The target is an HTH arsR-type domain-containing protein.

Target sequence: MTEADIFKALADPTRRKVFERLAGGSLNASALRDGLEISQPAMSQHLSVLRAAGLVREQRQGRFVNYEVDPDGIVAIGAWLARYRAYWPKRMEALADLLKDMDQ

Starting binder sequence: SEEEWIEKFKRAARKAARKALEGDETEEELEMLGIYMFAVAAEAARGRSLRAQVRALVLAMDVLEELQELFERR

Predicted complex (target, then binder):
């Protein structure tokens, strides 16, 4: 899985909404479509792209398929980006400093 | 709270993006900004809930999209 695949998966605003909805918990495709005004085949395609990037996984219970955020995908993102840390542009250090100063 | 953290992250990301647009950054440097913001979002959210980690990543992509639109207008 390359970083380009992950950026492509999240480049679509609808896929970002789907990904964010799953952050709140596991949902089936029908529940994910609620309020998005997209067809079932379109939702299936969005979910397929998110799965291929490693961001979402299926959880099958009998005939029912639920989707959830894949925690391994989040870990993989961190590991890939750590490889580029030595090459951070200096101008982005200001963002890192601001985030470092945030309370937890 | 996670909501307070997300709002602080959003403000910081937008501030960094505006500073990048004020400089003499090339289009290639702005693309690397997106990768860096994605990395910072993942690192800053480490140890927080899965929800916070996802929202931070989504926000980083939203900001990158805004940057690209602003750059094209220059």
């Amino acid at each position: 899985m390359t970083e380009a695949d992950i950026f492509k998966a999240l480049a679509d605003p609808t896929r970002r909404k789907v990904f964010e909805r799953l952050a709140g918990g596991s949902l089936n495709a029908s529940a994910l479509r609620d309020g998005l005004e997209i067809s079932q085949p379109a939702m299936s395609q969005h979910l397929s792209v998110l799965r291929a990037a490693g961001l979402v996984r299926e959880q099958r219970q009998g005939r029912f398929v639920n989707y959830e955020v894949d925690p391994d995908g989040i870990v993989a993102i961190g590991a890939w980006l750590a490889r580029y840390r030595a090459y951070w542009p200096k101008r982005m250090e200001a963002l890192a400093d601001l985030l470092k100063d945030m309370d937890q | 709270s996670e909501e307070e953290w997300i709002e602080k992250f959003k403000r910081a990301a937008r501030k960094a993006a505006r500073k990048a647009l004020e400089g003499d950054e090339t289009e290639e440097e702005l693309e690397m900004l997106g990768i860096y913001m994605f990395a910072v979002a993942a690192e800053a959210a480490r140890g927080r809930s899965l929800r916070a980690q996802v929202r931070a990543l989504v926000l980083a992509m939203d900001v990158l999209e805004e940057l690209q639109e602003l750059f094209e207008r220059r």

All structures and changes in binding described here are predictions, and none has been measured.

Round 1: What does glycine in place of the binder's Ala39 do to the starting design?

Result: Predicted binding is essentially unchanged, and the starting design remains the current lead. Ala39, on helix 2, rests against the target's Leu81, which glycine hardly reaches. Its methyl group seems to contribute little here.

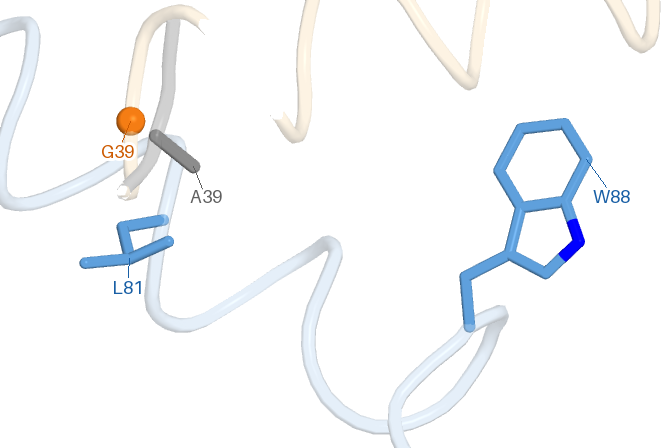
Glycine in place of Ala39, with the old side chain gray, the new residue orange, and the target's Leu81 and Trp88 blue. Dashes in these pictures mark polar contacts in a single prediction; the text counts only contacts that most of the models share.

Round 2: How does the binder fare with tyrosine in place of Leu64?

Result: The modelled interface improves greatly, and this becomes the current lead. Leu64, on helix 3, has no consistent target contact, whereas tyrosine reaches the target's Phe7, plausibly burying one aromatic ring against another. Elsewhere, binder Glu31 gains a salt bridge to target Lys8, while binder Glu43 loses its bridge to target Arg85.

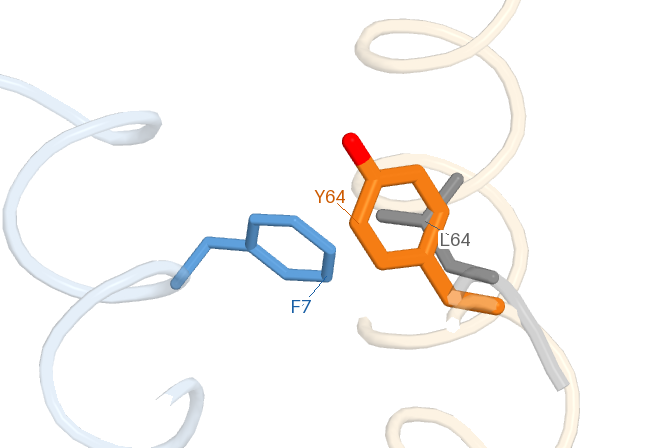
Tyrosine in place of Leu64, beside the target's Phe7.

Round 3: What follows from glutamate in place of Val54?

Result: The mutation is computed to be strongly unfavorable and is dropped. Val54, on helix 3, nestles among the target's Phe19, Glu20, Ala23 and Val69. With glutamate, the binder cannot be placed reliably. A likely cause is the cost of burying a negative charge in a mostly hydrophobic patch, next to another acid.

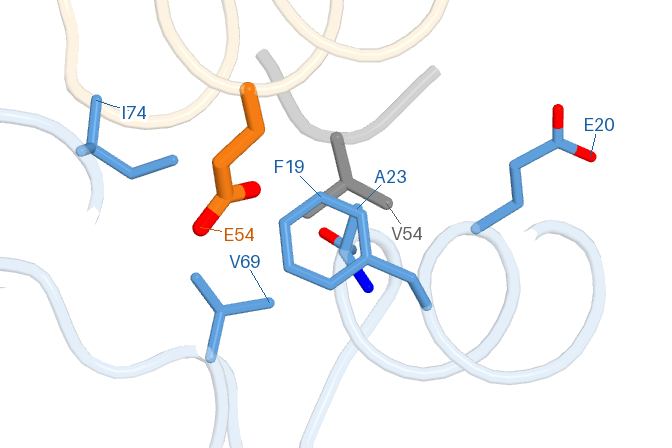
Glutamate in place of Val54, with the target's Phe19, Glu20, Ala23 and Val69.

Round 4: What about glycine in place of Ala13?

Result: This is a far poorer predicted binder than the current lead. Neither residue holds a steady target contact, so direct packing does not explain it. Flexible glycine may destabilize helix 1, and on helix 2, Ile35 and Ala39 lose touch with the target's Trp80.

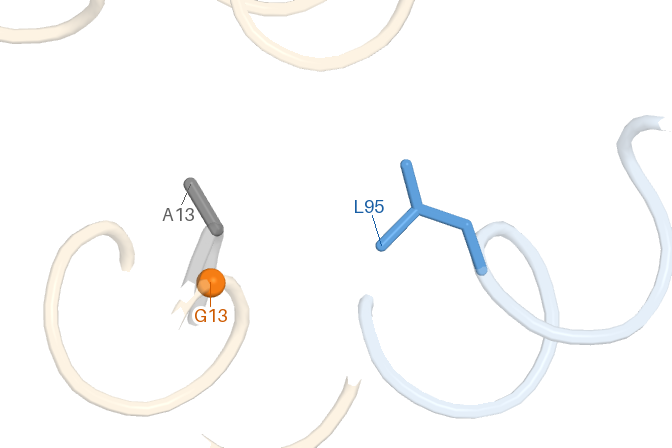
Glycine in place of Ala13, with the target's Leu95.

Round 5: What happens with valine in place of Ala16 and isoleucine in place of Val54?

Result: The modelled interface deteriorates sharply, and neither mutation is kept. Position 16, on helix 1, trades the target's Leu95 for Arg91. Isoleucine at 54 keeps the target's Phe19, Ala23 and Val69 but loses Glu20. Either larger side chain could be crowding a close fit.

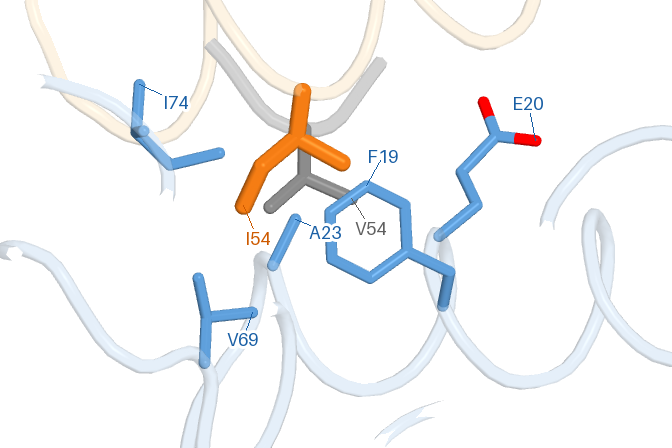
Isoleucine in place of Val54, with the target's Phe19, Glu20, Ala23 and Val69.

Round 6: What is the effect of phenylalanine in place of Trp5?

Result: It is predicted to diminish binding greatly, so tryptophan stays. Both rings lie against the target's Met102 from helix 1, though the larger indole may cover it better. Farther away, binder Ile35 and Ala39 lose target Ala4 and Trp80, respectively.

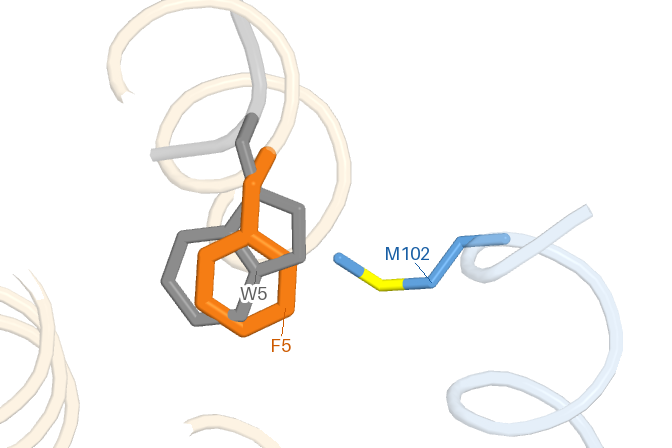
Phenylalanine in place of Trp5, beside the target's Met102.

Round 7: How does proline in place of Leu33 compare with the current lead?

Result: It is computed to be highly unfavorable and is set aside. Leu33 only grazes the target's Trp88 and Met92, and proline makes no lasting contact. The binder shifts, and its Trp5 leaves the target's Met102. Lacking a backbone amide hydrogen, proline probably distorts helix 2.

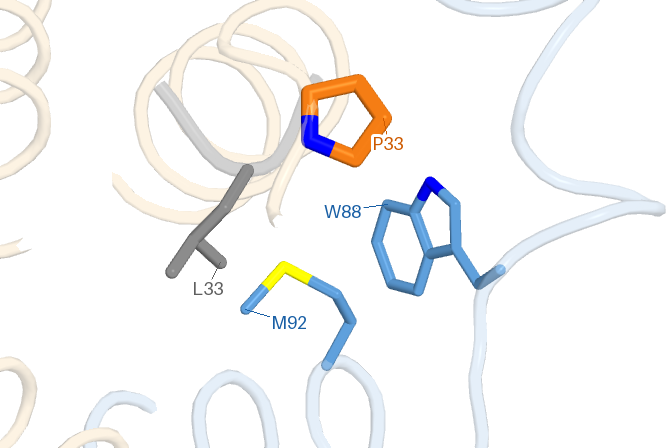
Proline in place of Leu33, with the target's Trp88 and Met92.

Round 8: What comes of glutamine in place of Glu31 together with leucine in place of Arg51?

Result: The pair makes a much poorer predicted binder, and the current lead stands. Glutamine, on helix 2, gives up the salt bridge to the target's Lys8. Leucine, on helix 3, touches the target's Ala23 as arginine does, while neighboring binder Leu50 loses target Pro71. This round alone cannot assign the loss to either mutation.

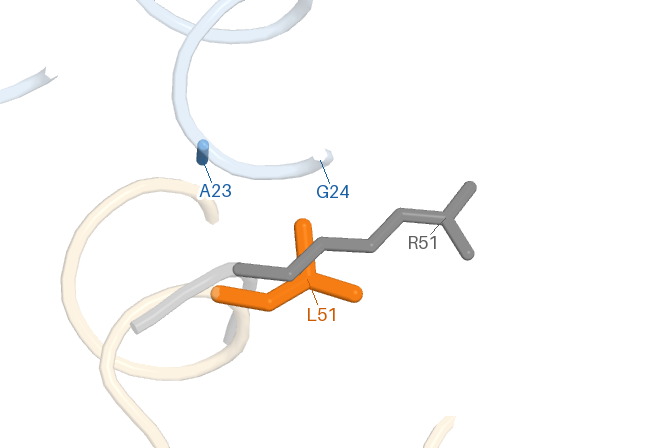
Leucine in place of Arg51, near the target's Ala23 and Gly24.

Round 9: What do arginine in place of Ile35 and lysine in place of Tyr36 do?

Result: They are predicted to diminish binding severely and are not kept. On helix 2, position 35 retains the target's Ala4 and Phe7 but loses Trp80. Tyr36 spans the target's Leu81, Trp88, Met92 and Leu95, of which lysine keeps only Met92. Charged side chains appear ill suited to this broad hydrophobic surface.

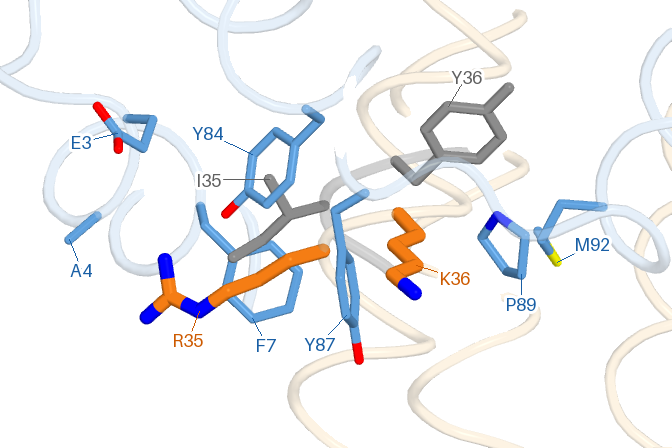
Arginine in place of Ile35 and lysine in place of Tyr36, with target residues including Ala4, Phe7 and Met92.

Round 10: What about tryptophan in place of Leu57 with aspartate in place of Glu65?

Result: The modelled interface deteriorates greatly, leaving the current lead unchanged. Both helix 3 positions keep their target partners: Phe19, Ile74 and Ile77 for 57, and a salt bridge with Arg16 for 65. Those contacts do not explain the drop, though a bulkier ring or shorter acid might strain the fit.

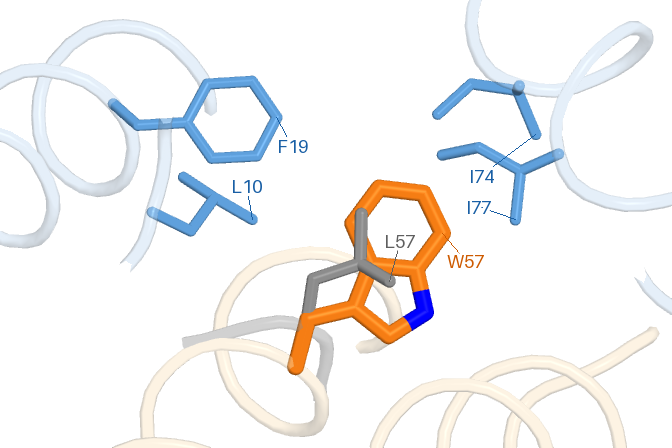
Tryptophan in place of Leu57, among the target's Leu10, Phe19, Ile74 and Ile77.

Round 11: How does the binder respond to valine in place of Asp24?

Result: The mutation is predicted to boost binding and joins the current lead. Asp24 sits in a loop with no stable target contact, and valine merely brushes the target's Arg91. However, the backbone of binder Gly23 now hydrogen-bonds to that arginine, and binder Met32 meets target Tyr84. The benefit may come from how the loop settles.

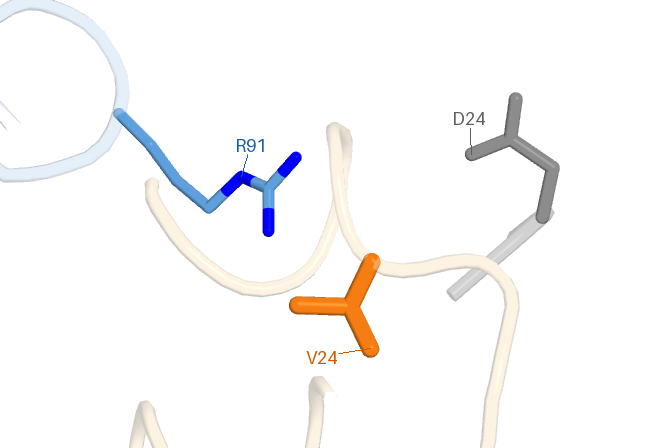
Valine in place of Asp24 near the target's Arg91, with the old binder overlaid on the new pose.

Round 12: What happens with glutamine in place of Glu31 and methionine in place of Leu50?

Result: The pair is computed to be about neutral and is not carried forward. Methionine, on helix 3, covers the target's Val69 and Pro71 as leucine does. Glutamine again loses the bridge to the target's Lys8 and only skims Phe7. That bridge looks dispensable, which casts suspicion on leucine at 51 in round 8, although the backgrounds differ.

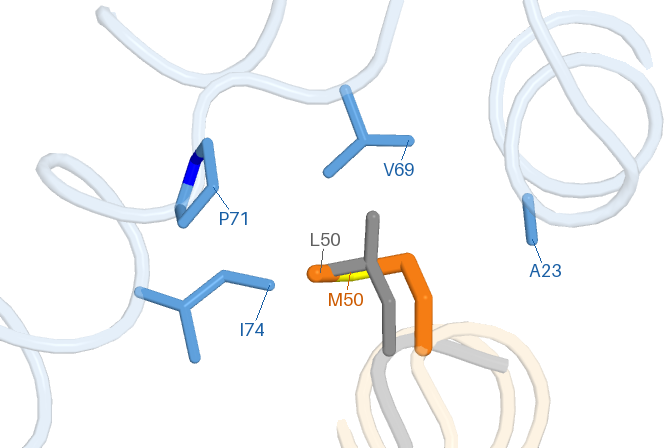
Methionine in place of Leu50, with the target's Ala23, Val69, Pro71 and Ile74.

Round 13: What follows from serine in place of Met32 and leucine in place of Glu65?

Result: Predicted binding stays about level, and the current lead is retained. On helix 2, serine gives up methionine's packing against the target's Tyr84 and Trp88 and scarcely reaches Met92. Leucine forfeits a salt bridge to the target's Arg16. New contacts, such as binder Glu29 with target Arg91 and binder Tyr36 with target Pro89, may compensate.

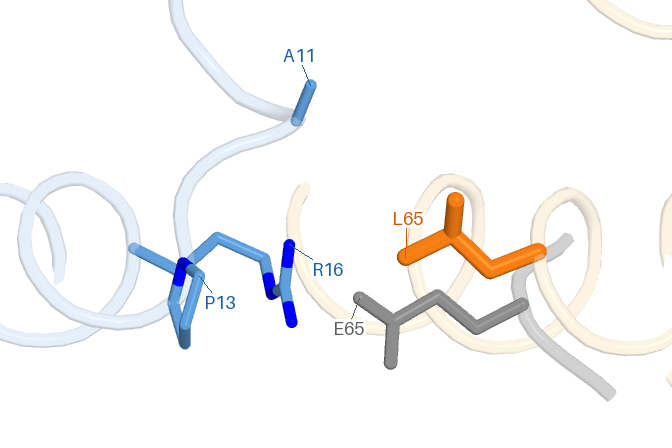
Leucine in place of Glu65, near the target's Ala11, Pro13 and Arg16.

Round 14: What is the effect of glycine in place of Ala42 and serine in place of Val58?

Result: The modelled interface is about as good as before, and neither is adopted. Glycine, on helix 2, loses alanine's contact with the target's Ile77. Val58, on helix 3, lies against the target's Arg16 and Glu20. Serine keeps only Glu20 but hydrogen-bonds to it, perhaps offsetting the lost packing.

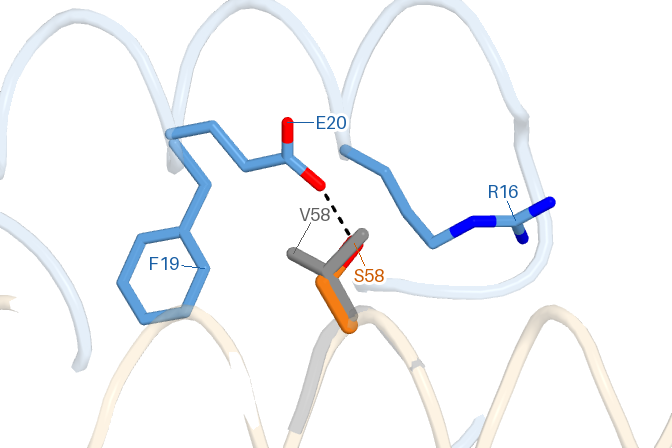
Serine in place of Val58, with the target's Arg16, Phe19 and Glu20.

Round 15: What comes of leucine in place of Phe38 and arginine in place of Leu59?

Result: Together they are computed to be favorable, and both enter the current lead. Phe38, on helix 2, contacts the target's Phe7, Leu10, Ile77 and Trp80, while the smaller leucine sits against Ile6 and Phe7. Leu59, on helix 3, has no regular partner, but arginine forms a salt bridge with the target's Glu20. Easier packing or better charge pairing could be responsible, and this round does not separate them.

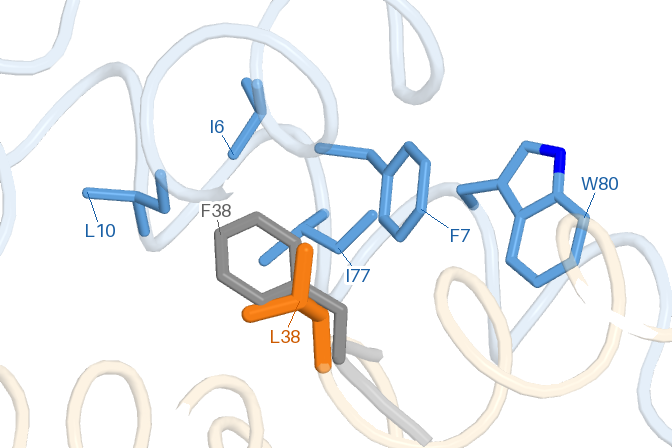
Leucine in place of Phe38, among the target's Ile6, Phe7, Leu10, Ile77 and Trp80.

Round 16: How does tyrosine in place of Leu38 fare?

Result: It gives a far poorer predicted binder, so leucine stays. Tyrosine keeps the target's Ile6 and Phe7, adds Glu3 and Ile77, and hydrogen-bonds to the Glu3 backbone. More contacts need not mean a better fit. Since earlier leads accommodate phenylalanine here, the hydroxyl may be too cramped or too costly to bury.

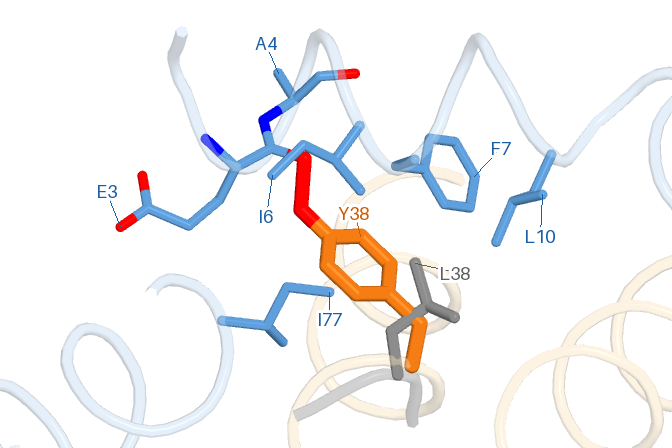
Tyrosine in place of Leu38, with target residues including Glu3, Ile6, Phe7 and Ile77.

Round 17: What about phenylalanine in place of Glu31?

Result: Computed binding hardly moves, and the mutation is not kept. In the current lead, Glu31 leans on the target's Phe7 and no longer bridges to Lys8. Phenylalanine also meets Phe7 and adds the target's Ala4, with no evident benefit, suggesting a tolerant position.

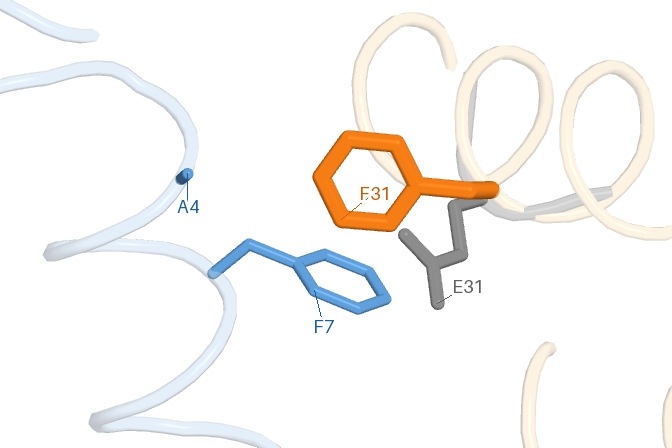
Phenylalanine in place of Glu31, beside the target's Ala4 and Phe7.

Round 18: What do tyrosine in place of Trp5 and arginine in place of Lys8 do?

Result: They are predicted to diminish binding, and the current lead holds. On helix 1, Trp5 and Lys8 both press against the target's Met102, and the lysine hydrogen-bonds to the backbone of target Asp101. Tyrosine exchanges packing for a hydrogen bond to the Met102 backbone, while arginine has no persistent contact. Uncovering the methionine probably costs more than the new bond returns.

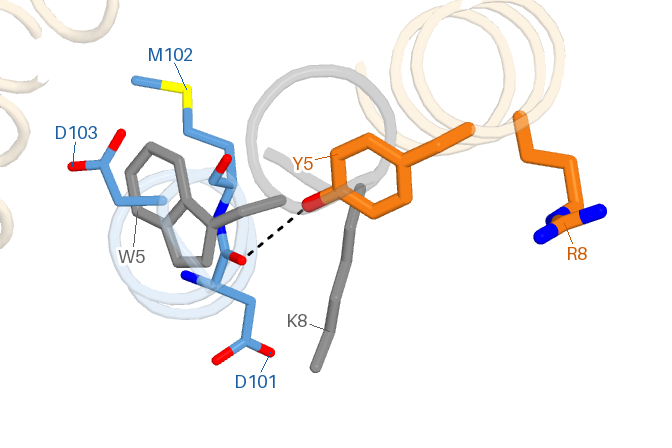
Tyrosine in place of Trp5 and arginine in place of Lys8 near the target's Asp101, Met102 and Asp103, with the old binder overlaid on the new pose.

Round 19: What happens with lysine in place of Arg59?

Result: The mutation is computed to be roughly neutral, and arginine stays. Lysine keeps the positive charge but loses the salt bridge to the target's Glu20. That bridge is therefore unlikely to explain round 15 alone, leaving leucine at 38 or a more polar position 59 as candidates.

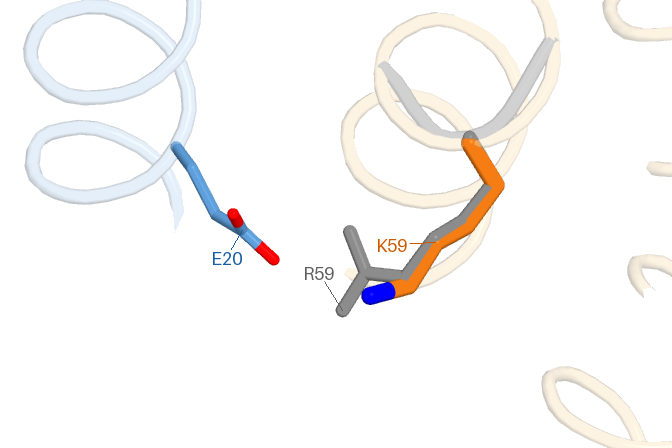
Lysine in place of Arg59, with the target's Glu20.

The best design overall is the one from round 15, a far better predicted binder than the start, with a confidently modelled interface. It carries valine in place of Asp24, leucine in place of Phe38, arginine in place of Leu59 and tyrosine in place of Leu64.

Final binder sequence: SEEEWIEKFKRAARKAARKALEGVETEEELEMLGIYMLAVAAEAARGRSLRAQVRALVRAMDVYEELQELFERR

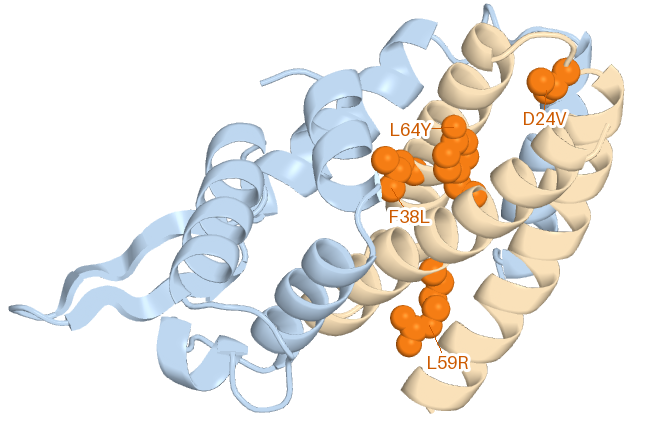
The whole final complex, with the target pale blue, the binder pale orange and the side chains that differ from the start as orange spheres.

What does this target want from a binder?

The predictions favor a largely hydrophobic face spread over three helices. On helix 1, they favor tryptophan at 5, supported by Lys8, against the target's Met102. On helix 2, they favor nonpolar Ile35 and aromatic Tyr36 over the surface around the target's Trp80, and a side chain without a polar tip, such as leucine, at 38. On helix 3, they favor tyrosine at 64 against the target's Phe7, the largest single gain, and compact valine at 54 among the target's Phe19, Ala23 and Val69. In the loop, valine is preferred to aspartate at 24.

Charge pairs accompany this packing: binder Arg55 and Arg59 face target Glu20, and binder Asp62 and Glu65 face target Arg16. The bridges from 59 and 65 appear individually expendable, and position 31 tolerates varied side chains.

The predictions argue against glutamate at 54, tyrosine at 38, phenylalanine at 5, and helix-weakening glycine at 13 or proline at 33, although glycine is tolerated at 39 and 42. Positive charges at 35 and 36, extra bulk at 16, 54 or 57, and leucine at 51 also look unfavorable, but that evidence comes only from paired mutations.